# Side-chain swaps in a nanobody against a Vibrio OmpR/PhoB-type protein

The target is an OmpR/PhoB-type domain-containing protein from Vibrio.

Target sequence: MNNVLQKARTTDSTIRIGELNYNPFSRELSNSEGSVSLEQRNLDILELLLENVGIPQTSEDIIERIWDSKFVSKNVISNRISSLRATLRDLDQTNDPNKTLITYPKKGYYLNPESVSILDIKKKRLRQEKRKRKI

Starting nanobody, numbered sequentially along the chain: QVKLQESGGGLVQPGESLTLSCAVSVRNISSLILGWYRQAPGKQREMVASIISNGETLYLDSVKGRFTVSRDNTKNTVKLQMNSLKPEDTAIYYCNAFDTGGDYIENYWGQGTQVTVSS

Predicted structure:
């Protein structure tokens, strides 16, 4: 179970991807110089990949999850993956976006677990204690 | 909390084989993504092989067909069988565990084991 997005949301935490931060509440990517918002479908894809870190998602998986339709072509998915990589390249000059967001032939796309972590561990602990008190 | 210890590195000649082993100190290895990474001098660390919780394996393209990753959940070990070794495979090999099941999202790393394939 590699749902980094769910864990970050339940602990009110920011997700690190390479040298970038992703805030799952504001839905913004940031680095030391600023932040950007992605087009909504690209954000949806990024979040699906964050729900499945290290586990390839096929174009068909992405289409079924995000579009709820079978009329979207694989080329739409590959173009959006290229757009995500371009954003990673623009914001993270240190890491190769192809090593962060990986295409595995015949199995699909995934985020490299090496590149993904959750910040703010102390805030996570406090939120868990508050939730236990309310219940 | 997870400790990883690699073994099995060494010096070999081209075409020979090595088996790397990694002992993983954790209560439940079965939920982890386990893998092997390598780093040659002056290069960035790269994923060599990964085995996810359902047993599916992923490989760096240049090692496909030569390397095999496996896990033994009863012994809490992950292994890398390296066949047909080439000088380009010379690197420090690191065992890695990616854990999302605890209180944290963590990558755990071993200390590394040297593999040298003579030219």
């Amino acid at each position: 179970m590699n749902n980094v997005l769910q864990k970050a949301r339940t602990t009110d935490s920011t997700i690190r991807i390479g040298e970038l931060n992703y805030n799952p509440f504001s839905r913004e990517l940031s680095n030391s110089e600023g932040s950007v918002s992605l087009e909504q479908r690209n954000l949806d894809i990024l979040e699906l990949l964050l729900e499945n870190v290290g586990i390839p998602q096929t174009s068909e998986d992405i289409i079924e999850r995000i579009w709820d339709s079978k009329f979207v072509s694989k080329n739409v998915i590959s173009n959006r993956i290229s757009s995500l990589r371009a954003t990673l390249r623009d914001l993270d000059q240190t890491n190769d976006p192809n090593k962060t967001l990986i295409t595995y032939p015949k199995k699909g796309y995934y985020l490299n677990p090496e590149s993904v972590s959750i910040l703010d561990i102390k805030k996570k602990r406090l939120r868990q204690e508050k939730r236990k008190r309310k219940i | 909390q997870v400790k990883l210890q690699e073994s099995g590195g060494g010096l070999v000649q081209p075409g020979e084989s090595l088996t790397l082993s990694c002992a993983v100190s954790v209560r439940n290895i079965s939920s982890l993504i386990l893998g092997w990474y390598r780093q040659a001098p002056g290069k960035q660390r790269e994923m060599v092989a990964s085995i996810i919780s359902n047993g599916e394996t992923l490989y760096l393209d240049s090692v496909k067909g030569r390397f095999t990753v496996s896990r033994d959940n009863t012994k809490n070990t992950v292994k890398l069988q390296m066949n047909s070794l080439k000088p380009e495979d010379t690197a420090i090999y690191y065992c890695n565990a990616f854990d999302t099941g605890g209180d944290y999202i963590e990558n755990y790393w071993g200390q590394g084991t040297q593999v040298t394939v003579s030219s």

All structures and binding changes here come from a computational model, not from measurement.

## CDR3 and CDR1

Is binding diminished when the binder has phenylalanine 98 swapped to tyrosine and asparagine 107 to leucine?

Prediction: Yes, greatly. In the parent, meaning the best design so far, Phe98 lies against target Val53 and Pro113, and Asn107 hydrogen-bonds to the Pro113 backbone. The mutant has no reliable bound structure, and either CDR3 swap could be responsible.

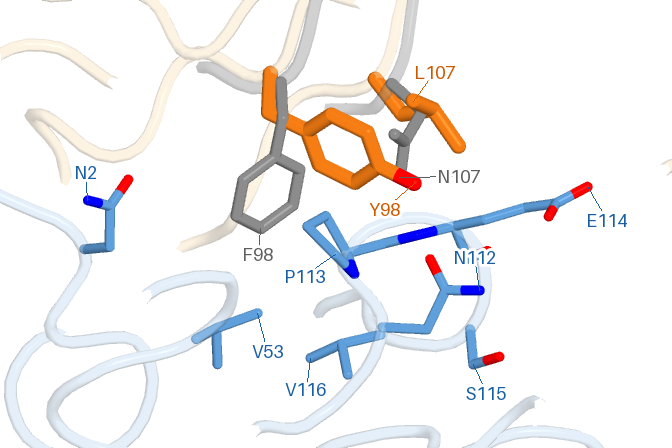
Phenylalanine 98 to tyrosine and asparagine 107 to leucine on the parent's pose near target Val53, Pro113 and Glu114, with old side chains gray, new ones orange and target residues blue. These views use one predicted model apiece and draw its polar contacts as dashes; the text goes by what most predictions agree on, which may be fewer bonds.

With isoleucine 33 to tyrosine, is binding tightened or loosened?

Prediction: Much loosened, by the look of it. Ile33 in CDR1 rests against target Asn2 and Gly54. The mutant cannot be placed with confidence, perhaps because an aromatic ring needs more room than this spot offers.

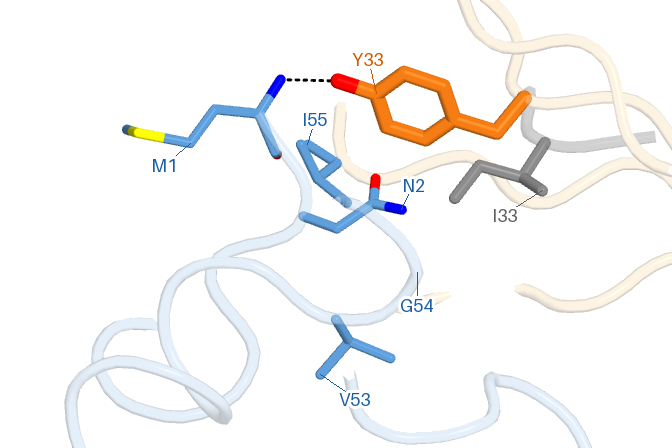
Isoleucine 33 to tyrosine, near target Asn2 and Gly54.

Which direction does binding move with glycine 101 to lysine?

Prediction: Sharply downward. Gly101 in CDR3 only grazes target Lys7, but its neighbors Thr100 and Gly102 hydrogen-bond to that residue through their backbones. No dependable complex emerges; a long side chain may crowd or reshape the loop.

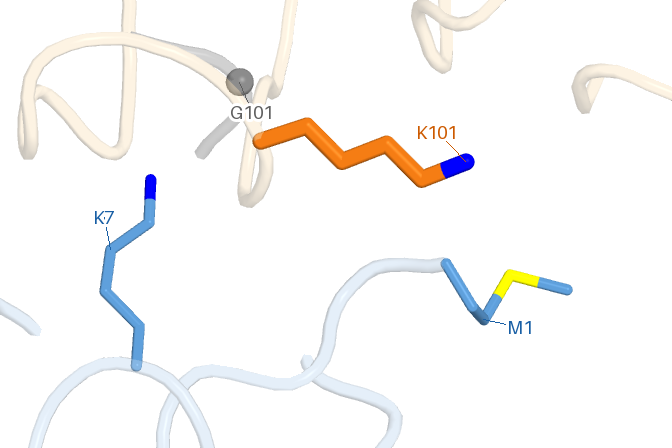
Glycine 101 to lysine, near target Met1 and Lys7.

## CDR2 and binder position 104

Does swapping threonine 57 to proline diminish binding?

Prediction: No, it enhances it, and this mutant becomes the parent. Thr57 in CDR2 makes a backbone hydrogen bond to target Lys107, which Pro57 merely brushes. Elsewhere, binder Asn107 gains a hydrogen bond to the backbone of target Glu114. Proline restricts the backbone and may seat the nanobody better, though the local contacts do not explain the gain.

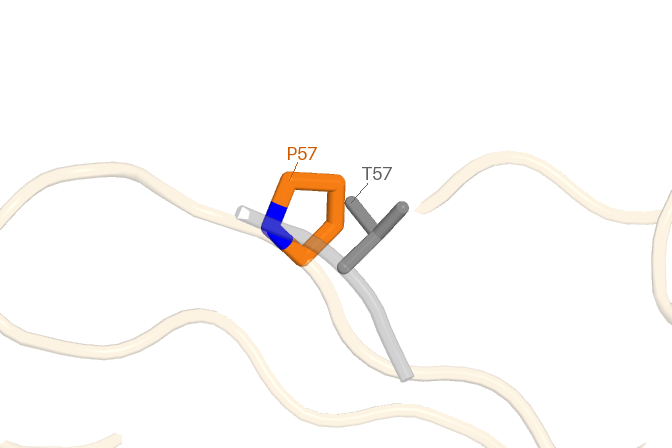
Threonine 57 to proline, with no target residue near enough to draw.

Does tyrosine 104 to leucine in the binder tighten or loosen binding?

Prediction: Seemingly neither, so the parent stays. Binder Tyr104 in CDR3 has no lasting contact with the target, whereas leucine reaches target Lys123. That added touch appears to be worth little.

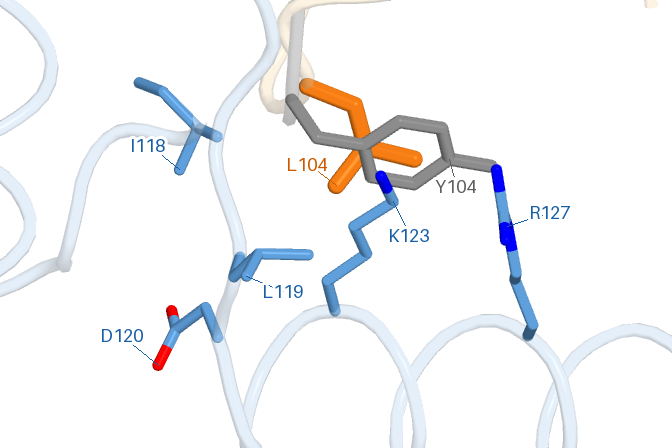
Binder tyrosine 104 to leucine, near target Leu119 and Lys123.

Where does binding go with leucine 58 to glycine and tyrosine 104 to phenylalanine in the binder?

Prediction: Far downward. Leu58 nestles against the target's Pro56, Tyr104 and Tyr110, and the mutant finds no convincing fit. Stripping away that hydrophobic side chain is the likelier cause, although neither swap is tested alone.

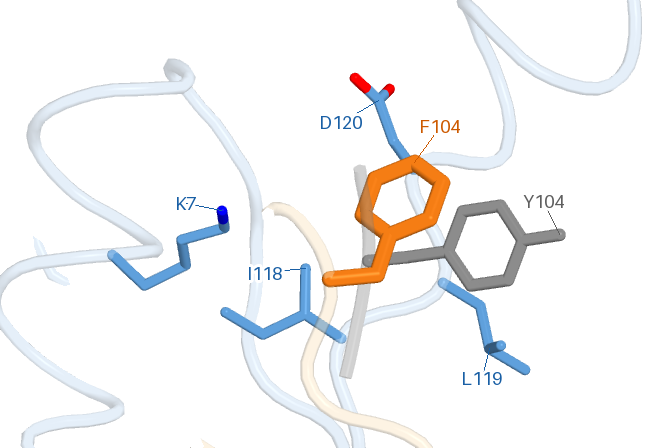
Binder tyrosine 104 to phenylalanine, overlaid on the parent's pose near target Ile118 and Leu119.

## Along the CDR3 loop

Is binding diminished by the binder swap of asparagine 107 to leucine alone?

Prediction: Yes, severely. In the current parent, Asn107 hydrogen-bonds to the backbone of target Pro113, Glu114 and Val116. Leucine is similar in size, but its side chain cannot form such bonds, which probably explains why the mutant has no clear placement.

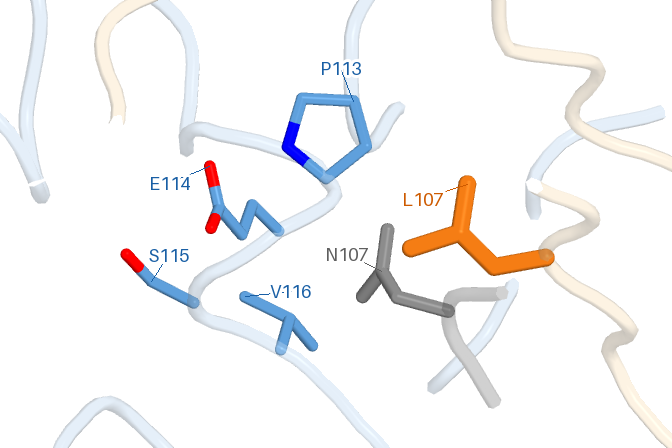
Asparagine 107 to leucine, beside target Pro113 through Val116.

With the binder's tyrosine 104 to asparagine and isoleucine 105 to glutamate, is binding tighter or looser?

Prediction: Far looser, it appears. Ile105 sits against target Val4, Lys7, Ser117 and Ile118, and pairs backbone to backbone with Ile118. The mutant's binding mode is uncertain. A charge in this largely nonpolar patch is a plausible cause, but the swap at 104 may contribute.

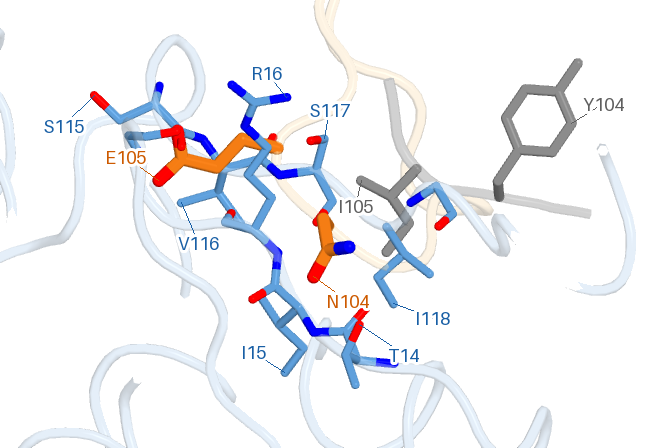
Isoleucine 105 to glutamate and tyrosine 104 to asparagine, overlaid on the parent's pose near target Arg16, Ser117 and Ile118.

Which way does glycine 101 to tryptophan move binding?

Prediction: Steeply downward. Glycine's faint contact with target Lys7 gives way to a complex that cannot be modelled reliably. Since lysine and tryptophan both fare badly, glycine's small size or backbone freedom probably matters more than charge.

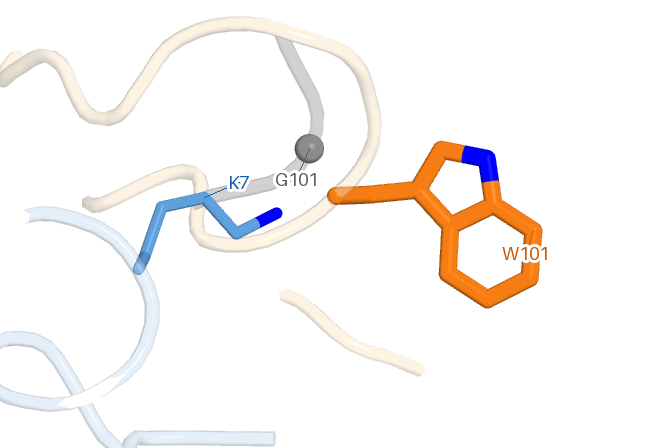
Glycine 101 to tryptophan, beside target Lys7.

## The CDR2 and CDR3 contact patches

Is binding diminished in the isoleucine 52 to methionine mutant?

Prediction: Yes, by a wide margin. Ile52 in CDR2 leans on target Ile55, while the mutant lacks a trustworthy fit. Both side chains are hydrophobic, and the contacts do not explain so large a loss.

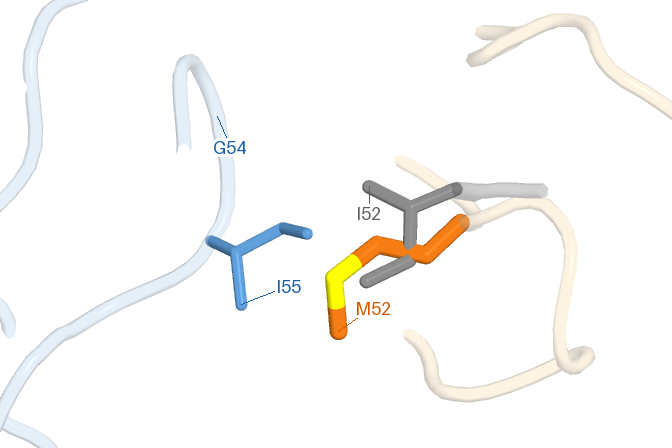
Isoleucine 52 to methionine, near target Gly54 and Ile55.

With asparagine 107 to histidine in the binder, is binding tightened or loosened?

Prediction: Greatly loosened, it seems. Asparagine's bonds to the backbone of target Pro113, Glu114 and Val116 give way to no well-defined arrangement. Histidine can hydrogen-bond, yet it fares like leucine, suggesting that the site needs the particular geometry of asparagine's amide.

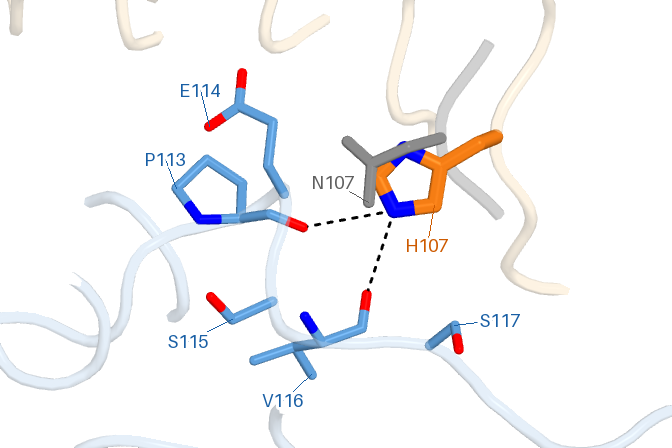
Asparagine 107 to histidine, beside target Pro113 through Ser117.

Which direction does binding move with tyrosine 59 to tryptophan?

Prediction: Nowhere; it stays about flat, and the swap is not kept. Either residue makes a backbone hydrogen bond to target Tyr104. A main-chain contact is presumably indifferent to which aromatic ring is attached.

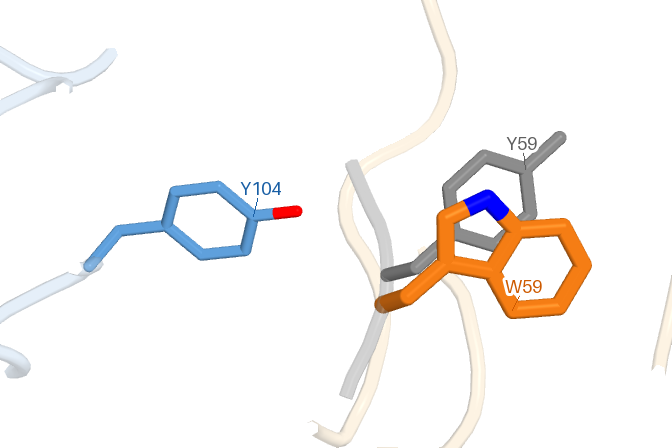
Tyrosine 59 to tryptophan, beside target Tyr104.

Do serine 53 to arginine and tyrosine 104 to lysine in the binder diminish binding?

Prediction: Yes, heavily. Neither original residue touches the target consistently, yet the mutant yields no credible complex, so the contacts leave this unexplained. Position 104 tolerates leucine, which casts some suspicion on Arg53 without isolating it.

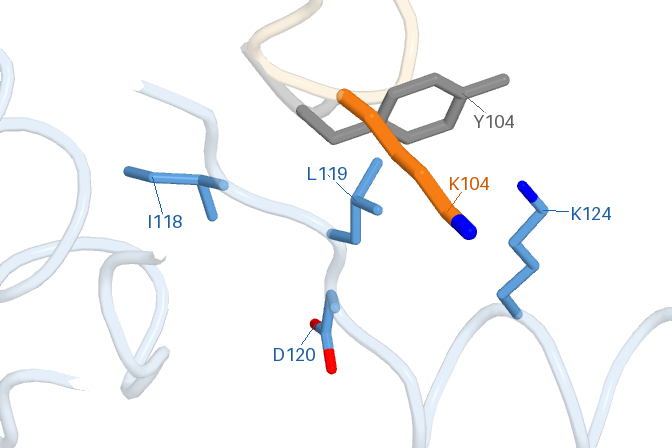
Binder tyrosine 104 to lysine, overlaid on the parent's pose near target Leu119, Asp120 and Lys124.

Does isoleucine 105 to tryptophan tighten or loosen binding?

Prediction: It looks much looser. Ile105 fits among target Val4, Lys7, Ser117 and Ile118, whereas the mutant has no assured position. The large ring may overfill this space and disrupt the backbone pairing with Ile118.

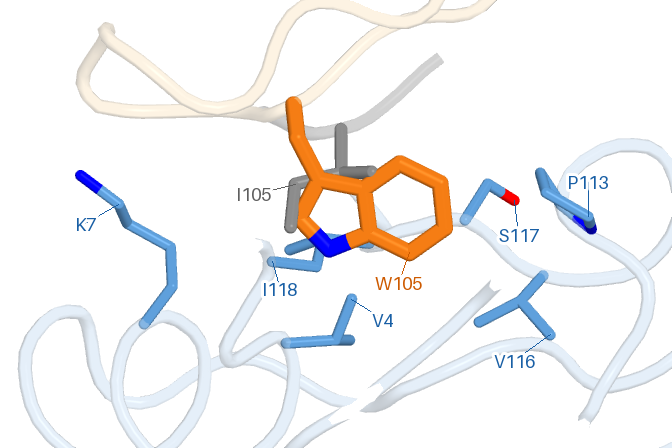
Isoleucine 105 to tryptophan, among target Val4, Lys7, Ser117 and Ile118.

Where does binding go with isoleucine 52 to glutamine and tyrosine 104 to arginine in the binder?

Prediction: Upward, and both swaps join Pro57 in the parent. Gln52 trades isoleucine's packing against target Ile55 for glancing contact with Gly54, Ile55 and Pro56. Arg104 settles against target Leu119, where tyrosine had no regular partner, while binder Asn107 loses its bond to the target's Glu114 backbone. The gain could come from either swap or both.

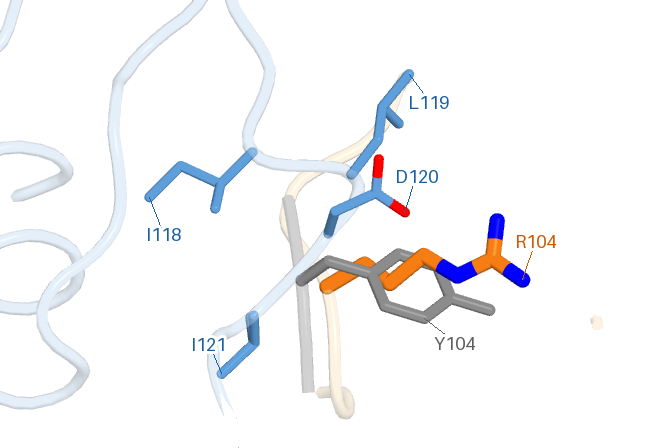
Binder tyrosine 104 to arginine, near target Leu119 and Asp120.

Is binding diminished in the isoleucine 105 to valine mutant?

Prediction: No; it is greatly enhanced, and the swap is kept. Valine preserves the contacts with target Val4, Lys7, Ser117 and Ile118, including the backbone hydrogen bond to Ile118, so the contacts alone do not explain the gain. Being one carbon smaller, and still branched and nonpolar, it may let the loop sit more comfortably.

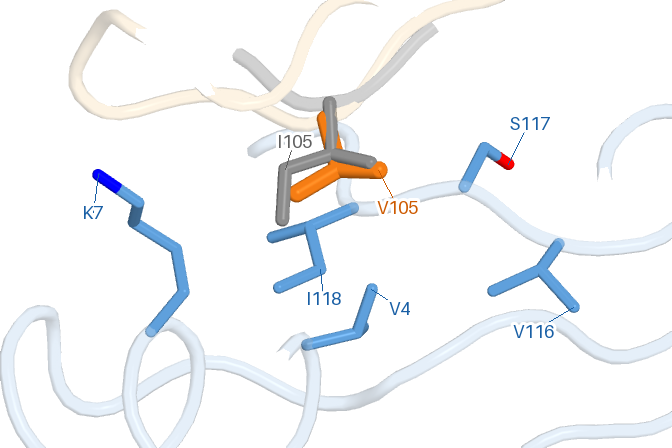
Isoleucine 105 to valine, among target Val4, Lys7, Ser117 and Ile118.

## The whole interface

The best design combines threonine 57 to proline, isoleucine 52 to glutamine, tyrosine 104 to arginine and isoleucine 105 to valine. It is predicted to bind far better than the starting nanobody, with a confidently modelled interface.

Final sequence: QVKLQESGGGLVQPGESLTLSCAVSVRNISSLILGWYRQAPGKQREMVASIQSNGEPLYLDSVKGRFTVSRDNTKNTVKLQMNSLKPEDTAIYYCNAFDTGGDRVENYWGQGTQVTVSS

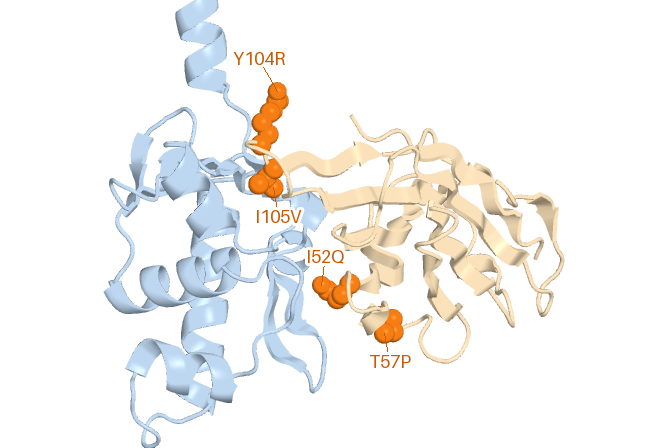
The whole final complex, with the target pale blue, the binder pale orange and side chains that differ from the start as orange spheres.

What does this target want from a binder?

In CDR3, the predictions favor a close fit along target Pro113 through Leu119. That means a small, branched, nonpolar residue at binder position 105, with valine the best tried, and asparagine at 107 to bond with the target's backbone. Phe98 covers target Val53 and Pro113, and glycine is preferred at 101, between the backbone contacts to target Lys7.

In CDR2, they favor proline at 57 and keeping hydrophobic Leu58 against target Pro56, Tyr104 and Tyr110. Binder Gln52 and Arg104 are supported only as a pair; in the final model, Gln52 hydrogen-bonds to target Asn2 and the Gly54 backbone. Ile33 in CDR1 also meets Asn2. The framework residues Tyr37, Arg45 and Trp109, never swapped, gather around target Glu114, with Arg45 forming a salt bridge.

The predictions argue against bulky replacements at binder positions 33, 101 and 105, methionine at 52, and leucine or histidine at 107. Glycine at 58, glutamate at 105 and arginine at 53 also look unfavorable, though each appears only alongside another swap.